# Redesigning a nanobody against a Lactobacillus DUF3173 protein

The target was a DUF3173 family protein from Lactobacillus.

Target sequence: MKKEFVDYNDLRKLGFGENQARRIIRITKQTLVKAGYGFYNGRRVGLVPYTAVCKILALPDKEGDRNANN

Starting nanobody: QVQLVESGGGLVQAGGSLRLSCAASGFIENLLNAHWYRQAPGKEREWVAAISLVIPFTHYADSVKGRFTISRDNAKNTVYLQMNSLKPEDTAVYYCNVLSLGPYLSFEDYWGQGTQVTVSS

Folding the sequences together gives this model.
Amino acid sequence: MKKEFVDYNDLRKLGFGENQARRIIRITKQTLVKAGYGFYNGRRVGLVPYTAVCKILALPDKEGDRNANN
Amino acid sequence: QVQLVESGGGLVQAGGSLRLSCAASGFIENLLNAHWYRQAPGKEREWVAAISLVIPFTHYADSVKGRFTISRDNAKNTVYLQMNSLKPEDTAVYYCNVLSLGPYLSFEDYWGQGTQVTVSS
Repeated sequence: MKKEFVDYNDLRKLGFGENQARRIIRITKQTLVKAGYGFYNGRRVGLVPYTAVCKILALPDKEGDRNANN
Repeated sequence: QVQLVESGGGLVQAGGSLRLSCAASGFIENLLNAHWYRQAPGKEREWVAAISLVIPFTHYADSVKGRFTISRDNAKNTVYLQMNSLKPEDTAVYYCNVLSLGPYLSFEDYWGQGTQVTVSS
């Protein structure tokens, strides 16, 4: 099953540096709060939707696309 | 609603340069990324470059890597494509695409009308 939510450690495993991974999580949470998702304003929320991260990074968001759509 | 207006296209000799602009207006508060695409006559639309509008990340198609640079001016809500070392095969209509985030993770694409780039030998 593909992972639908990611945290700091998941981003580190993808090759992002410590400061990059922290910034990505923080910015994704801030973006979602701005768009109406107040849940992400919590200090202890460390998981964010992978789809939102990929869209923010301008990257493909589906790991399984290689298997399912090609 | 987001409106996109591309500009900066034109006729240029091979080896020359152009800078395309994509100015965004309307409800621009939740824009996530922008892309440039191009379409030559009789061909399918081809992806060229992408930029995050939230953090400093950029990506390029292999055919333009090293020659084209995508950038953003946050104050002007404008995305640029600097095209250097232009080749006749770069001739196409260039389209700007922007993605916005709506409620409940709804993602909405917006497209400009395109700007023509013609590179002569």

Every structure and binding effect described here is a computed estimate, and none was measured.

## 1. I55F and F57I

In the binder's CDR2 loop, I55 rested against target I27, I56 and L57, while F57 touched target F16 and L57. Swapping the two side chains was favored by the calculation, and this variant became the running best.

F55 now met target R23, I24, I27 and L57, while I57 kept only target L57. The aromatic ring may have been better used along the target helix containing I24 and I27, though neither substitution was tested alone.

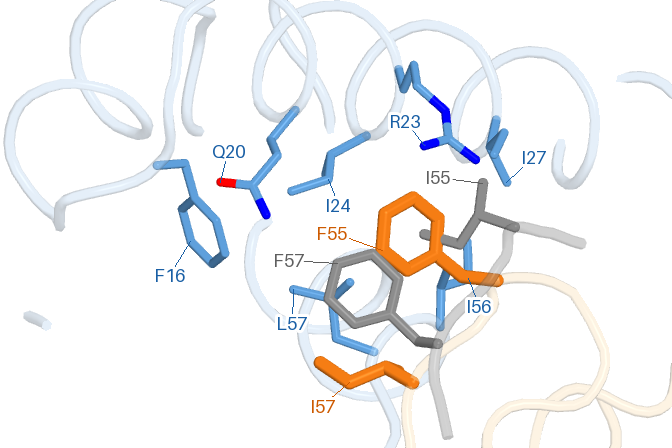
I55F and F57I near target F16, R23, I24, I27 and L57, with old side chains gray, new ones orange and target residues blue. Only one of the repeated predictions is pictured each time, with dashes for its possible hydrogen bonds; the text goes by what most predictions agree on, which may be fewer bonds.

## 2. I57V and N97P

Binder I57 touched target L57, and N97 in CDR3 had no stable partner. The pair was predicted to be tolerated, with no real gain, so the running best stayed. Valine still reached target L57, suggesting that a smaller branched side chain sufficed.

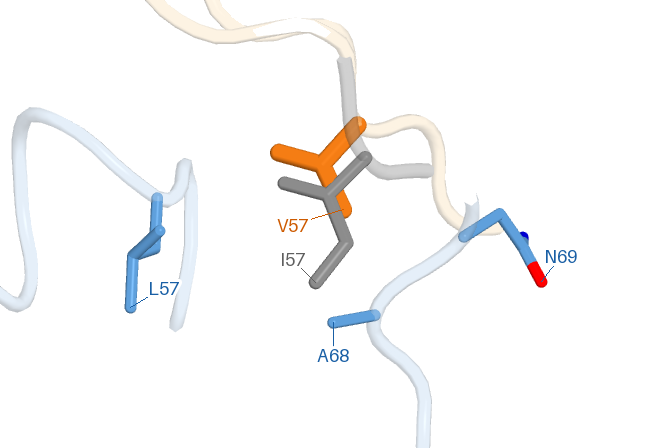
I57V beside target L57, A68 and N69.

## 3. A50R and L99F

A50 in CDR2 grazed target A58, and L99 in CDR3 lay against target K55. Predicted affinity was lower, and the substitutions were dropped.

R50 hydrogen-bonded to the backbone of target A58 and reached target P60, while F99 stayed against target K55. However, binder H59 lost its hydrogen bond to the backbone of target L57 and its contact with target A58. The new contacts may have displaced more useful ones.

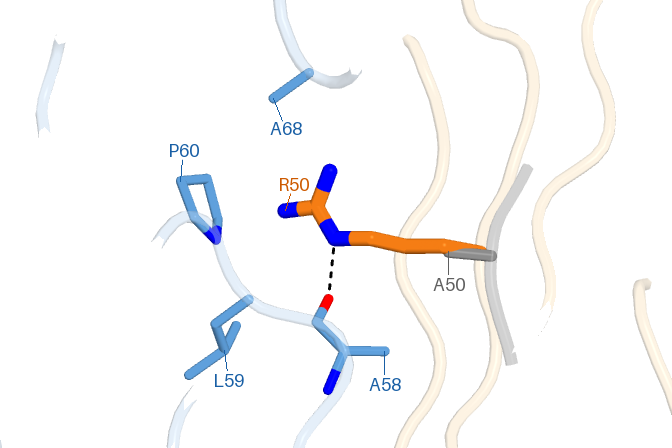
A50R with target A58, L59 and P60.

## 4. I51F and H59F

In CDR2, I51 brushed target A58, while H59 leaned on that residue and hydrogen-bonded to the backbone of target L57. The variant ranked far lower and was discarded.

It could not be placed reliably on the target, leaving its contacts unknown. Phenylalanine's ring cannot make histidine's hydrogen bond, a plausible cost, although added bulk at binder position 51 could also have mattered.

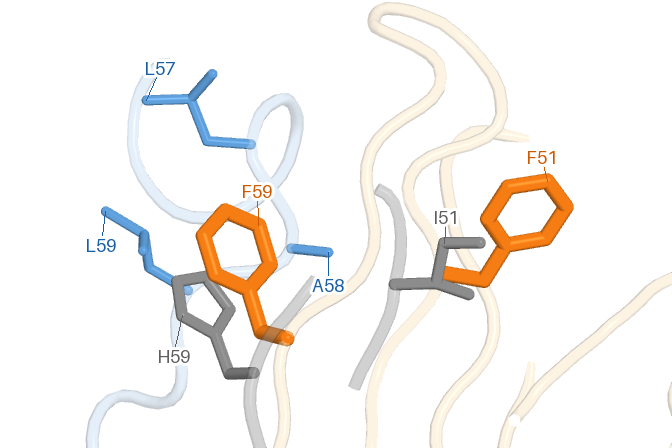
H59F and I51F near target L57, A58 and L59.

## 5. L32F and I57Y

Binder L32, in CDR1, lightly touched target T31, K55 and I56, and binder I57 met target L57. The substitutions were predicted to be very damaging and were not kept.

No dependable binding geometry emerged. Binder position 57 had held a ring in the starting design, so crowding at position 32 is one possibility, but tyrosine's hydroxyl or its fit beside binder F55 could equally be responsible.

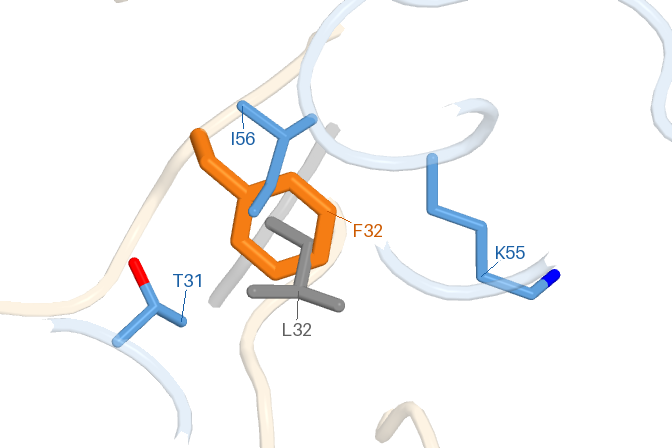
L32F beside target T31, K55 and I56.

## 6. S52T and Y104M

S52 in CDR2 hydrogen-bonded to the backbone of target I56, and Y104 in CDR3 made a backbone hydrogen bond to target Y37. The calculation strongly disfavored this variant, and the running best stood.

The nanobody's placement became uncertain. Threonine retains a hydroxyl, but its extra methyl group might not fit so near the target backbone. Losing the tyrosine ring may also have contributed.

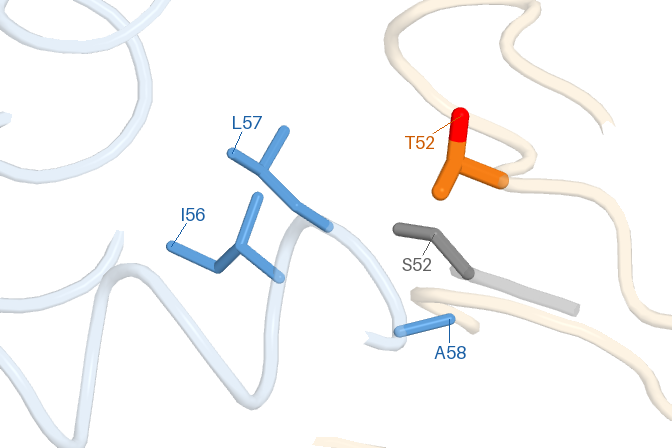
S52T near target I56, L57 and A58.

## 7. S52T and F107Q

Binder S52, the hydrogen-bond partner of target I56, was now changed together with CDR3's F107, which lay against target T51, A52 and K55. Predicted affinity was far lower, and neither change was retained.

Again there was no trustworthy structure. The shared S52T was a natural suspect, though it was never isolated, and glutamine also removed a broad hydrophobic surface.

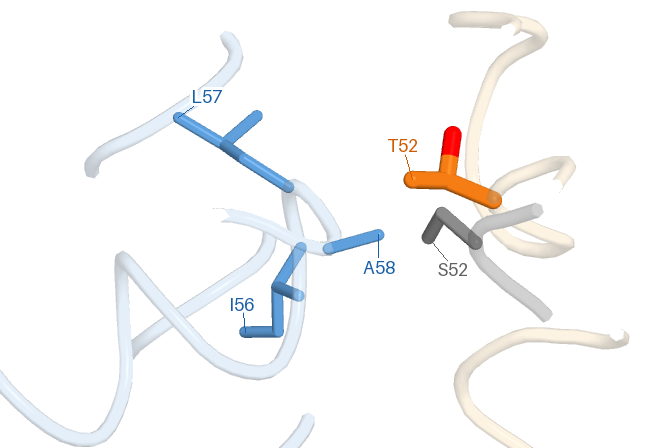
S52T alongside target I56, L57 and A58.

## 8. V54L and P103Y

V54 in CDR2 sat against target I27 and I56, while P103 in CDR3 only skimmed target Y37. This pair was computed to be favorable and became the running best.

L54 kept both isoleucine partners, and Y103 settled against target A35 and G36. Binder F55 traded target I27 for Q20, and binder G102 lost a backbone hydrogen bond to target Y37. Leucine may have filled the hydrophobic patch better, and small target residues can give a flat ring room to approach.

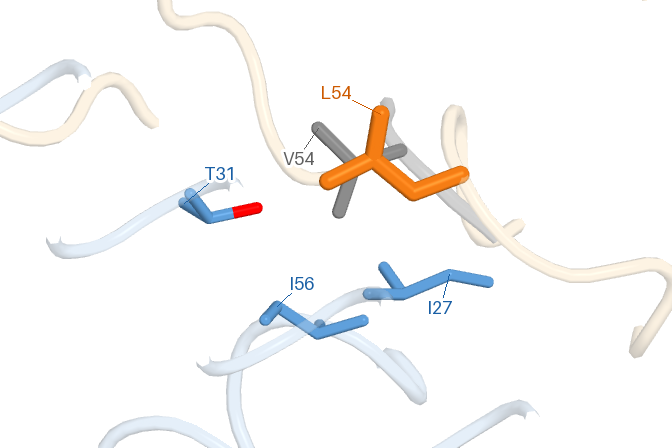
V54L with target I27, T31 and I56.

## 9. L54Y and L101S

Binder L54 contacted target I27 and I56, and L101 in CDR3 covered target A35. The variant ranked much lower and was set aside.

Y54 kept those neighbors and added a backbone hydrogen bond to target R23, but S101 hardly reached target T31 and A35. Binder H59 also lost its bond to the backbone of target L57. Lost hydrophobic cover and a disturbed CDR2 probably outweighed the gains.

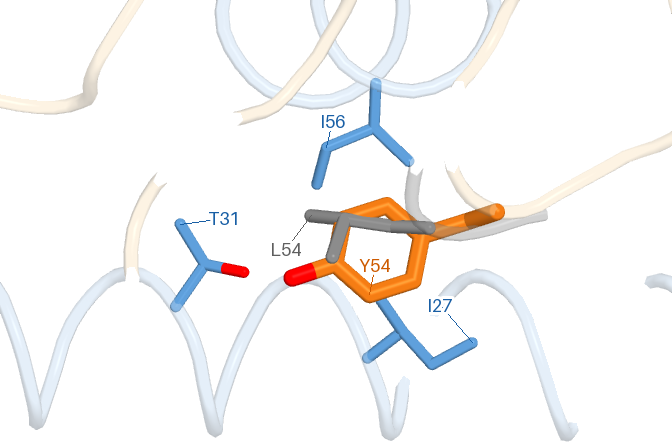
L54Y with target I27, T31 and I56.

## 10. S52Y and H59L

Both binder residues hydrogen-bonded to the target backbone, S52 at target I56 and H59 at target L57 and A58. Replacing them was computed to be highly unfavorable, so both stayed as they were.

The modelled complex was too uncertain to interpret. Leucine's side chain cannot form hydrogen bonds, and tyrosine holds its hydroxyl much farther out than serine, so both anchors may have gone.

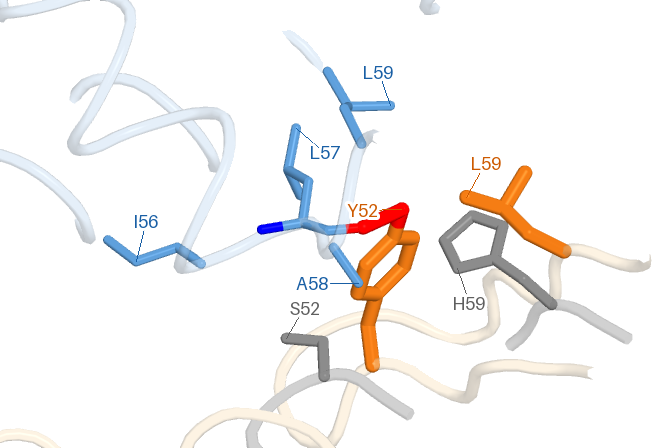
S52Y and H59L along target I56 to L59.

## 11. N33S and F55M

N33 in CDR1 hydrogen-bonded to the backbone of target K55 and touched target A58. Binder F55 spanned target Q20, R23, I24 and L57. Predicted affinity fell sharply, and the variant was dropped.

S33 kept target A58 but lost the hydrogen bond, perhaps because serine is shorter. M55 gave up target Q20 and I24 while gaining I27, and binder Y103 lost its hold on target A35 and G36. Either substitution could explain the decline.

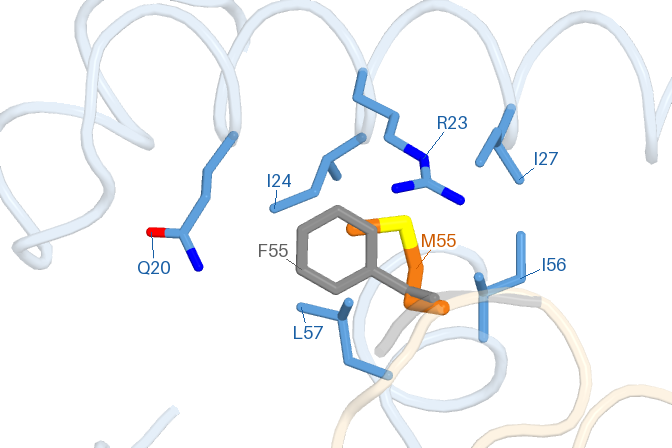
F55M among target Q20, R23, I24, I27 and L57.

## 12. L99G and D109K

In CDR3, L99 touched target K55, while D109 had no lasting contact. The changes were predicted to be advantageous and joined the running best.

G99 had no stable partner, K109 just reached target N70, and binder F107 regained target A52. These contacts explain little, though glycine may have let the loop settle more comfortably.

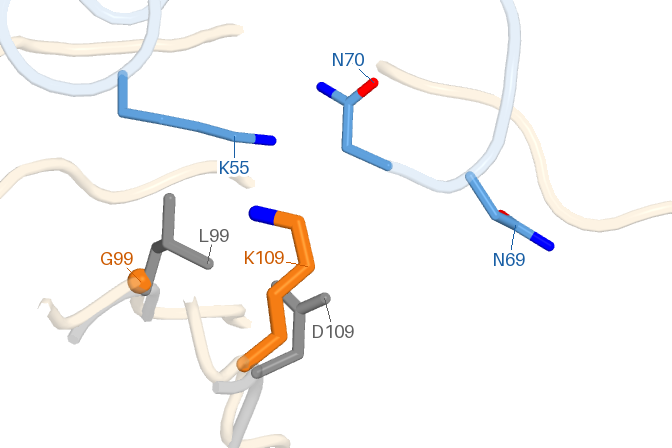
D109K and L99G near target K55, N69 and N70.

## 13. I51L and S52Y

Binder I51 grazed target A58, and S52 bonded to the backbone of target I56 while touching target L57. The variant was strongly disfavored by the calculation and went no further.

Its position on the target was unresolved. Since I51L is chemically mild, the likelier cause was a large ring replacing a small, closely fitted serine.

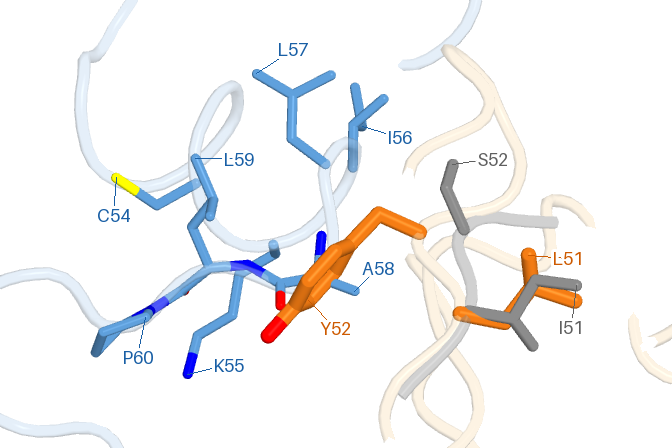
S52Y and I51L laid onto the earlier design's pose, beside target C54 to P60.

## 14. S52L and L54E

Binder S52 held the backbone of target I56, and L54 covered target I27 and I56. This combination ranked far below the running best and was rejected.

No reliable complex was predicted. Leucine removed the bonding hydroxyl, and glutamate would have put a charge against hydrophobic side chains, so both were plausible liabilities.

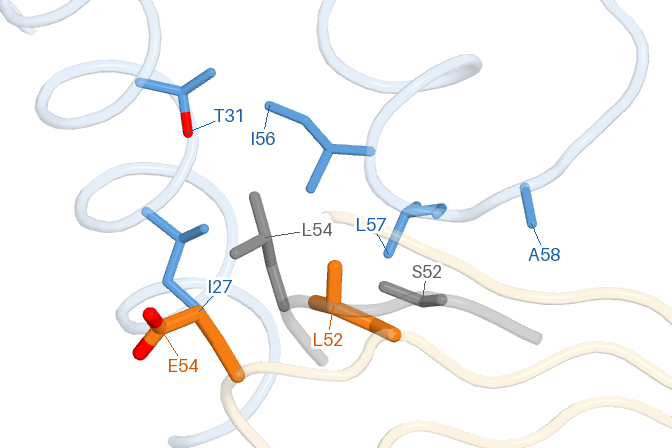
S52L and L54E near target I27, I56 and L57.

## 15. G102K and Y103F

In CDR3, G102 brushed target A35, and Y103 lay over target A35 and G36. Predicted affinity was essentially unchanged, and the running best was retained.

Both new residues kept those contacts, although binder H59 lost its bond to the backbone of target A58. The ring at binder position 103 seemed to matter more than its hydroxyl.

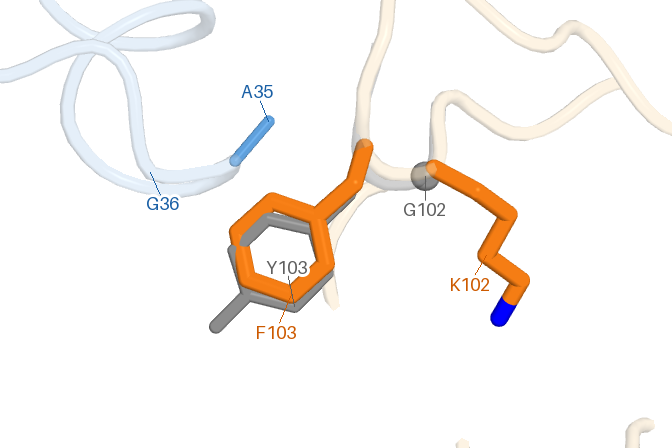
Y103F and G102K beside target A35 and G36.

## 16. N30D and Y104L

N30 in CDR1 lightly touched target K34, and binder Y104 made a backbone hydrogen bond to target Y37. The pair was computed to be unfavorable and was left behind.

D30 formed a salt bridge with target K34, but L104 had no persistent contact and the nanobody shifted on the target. Tyrosine may have helped position CDR3, or the new charge pair may have pulled the binder out of place.

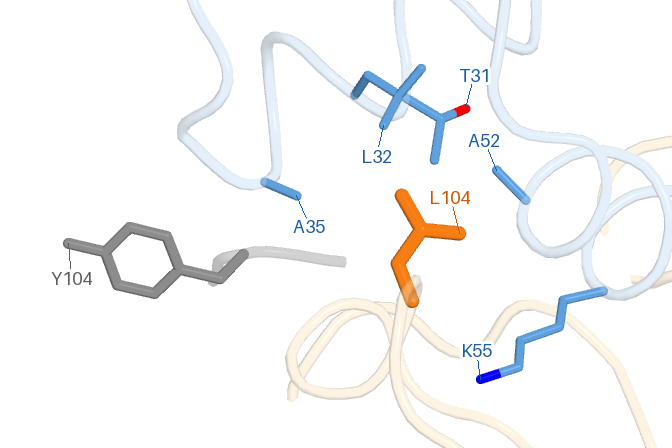
Y104L near target T31, L32, A35, A52 and K55, with the old binder laid onto the new pose.

## 17. F55H and Y103S

Binder F55 contacted target Q20, R23, I24 and L57, while Y103 covered target A35 and G36. These substitutions were predicted to be severely damaging and were not adopted.

The binding arrangement was left in doubt. Histidine is more polar than phenylalanine and serine far smaller than tyrosine, so packing probably suffered in one or both loops.

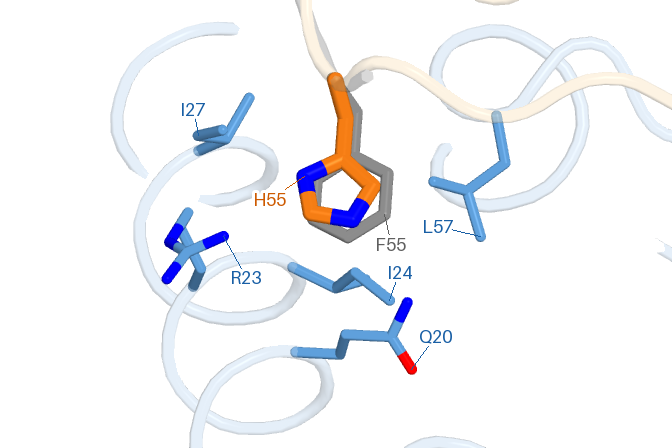
F55H among target Q20, R23, I24, I27 and L57.

## 18. S106P and E108R

Neither S106 nor E108, both in CDR3, consistently touched the target. The variant ranked higher and took over as the running best.

The new residues had no stable partners either, so direct contacts do not explain the gain. Binder L32 gained target T31 and binder Y104 gained target G36, while some other contacts lapsed. Proline may have stiffened the loop in a useful shape.

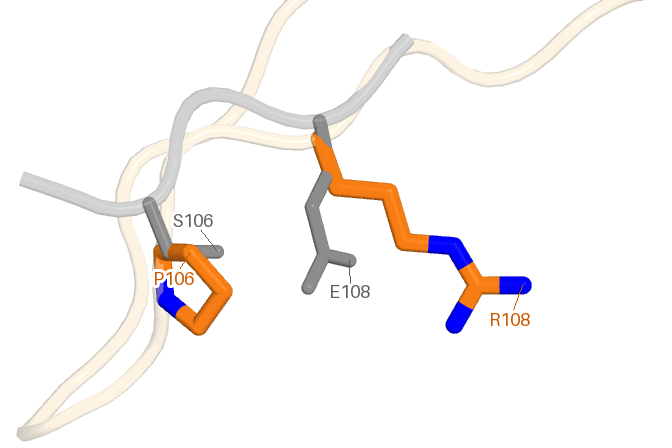
S106P and E108R, with no target residue close enough to be drawn.

## 19. I28T and S100T

I28 in CDR1 and S100 in CDR3 both lacked regular target partners. The calculation was indifferent to this pair, which was not carried forward. Neither threonine engaged the target, consistent with the neutral result.

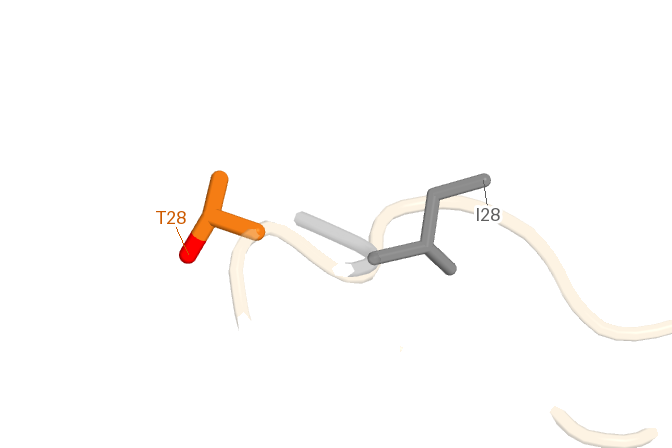
I28T, with no target residue near enough to show.

## What the predictions favor

The best design overall was variant 18, which ranked far above the start and had a confidently predicted interface. It carried V54L, I55F, F57I, L99G, P103Y, S106P, E108R and D109K.

Final nanobody: QVQLVESGGGLVQAGGSLRLSCAASGFIENLLNAHWYRQAPGKEREWVAAISLLFPITHYADSVKGRFTISRDNAKNTVYLQMNSLKPEDTAVYYCNVGSLGYYLPFRKYWGQGTQVTVSS

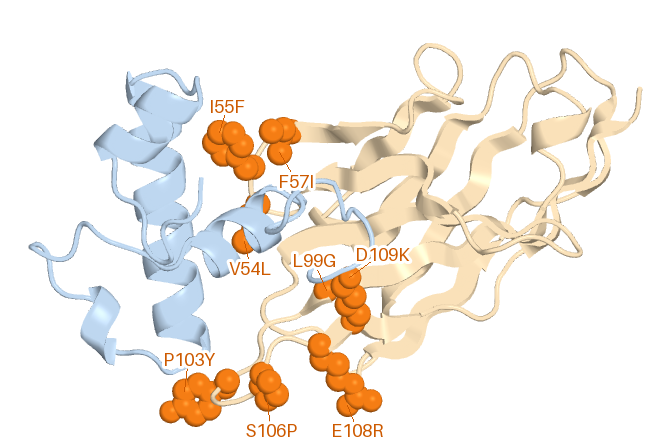
The final complex, with the target pale blue, the binder pale orange and side chains that differ from the start as orange spheres.

The predictions favor a binder that hydrogen-bonds to the backbone of target K55, I56 and L57 through polar side chains of suitable reach, here N33, S52 and H59. Beside these they favor hydrophobic packing: binder L54 against target I27 and I56, binder F55 across target Q20, R23, I24 and L57, and isoleucine or valine at binder position 57.

In CDR3, they favor L101 against target A35, aromatic residues at positions 103 and 104 near target G36, and F107 against target K55. The preferred loop also included G99, P106, R108 and K109, the last hydrogen-bonding to the backbone of target A68 and N70.

Substitutions came in pairs, so individual effects remain inferences. The clearest warning is against replacing binder S52, since every variant that did so ranked far lower. The predictions also discourage making the hydrophobic contact residues polar, or gaining a new hydrogen bond or salt bridge at the expense of the existing backbone bonds.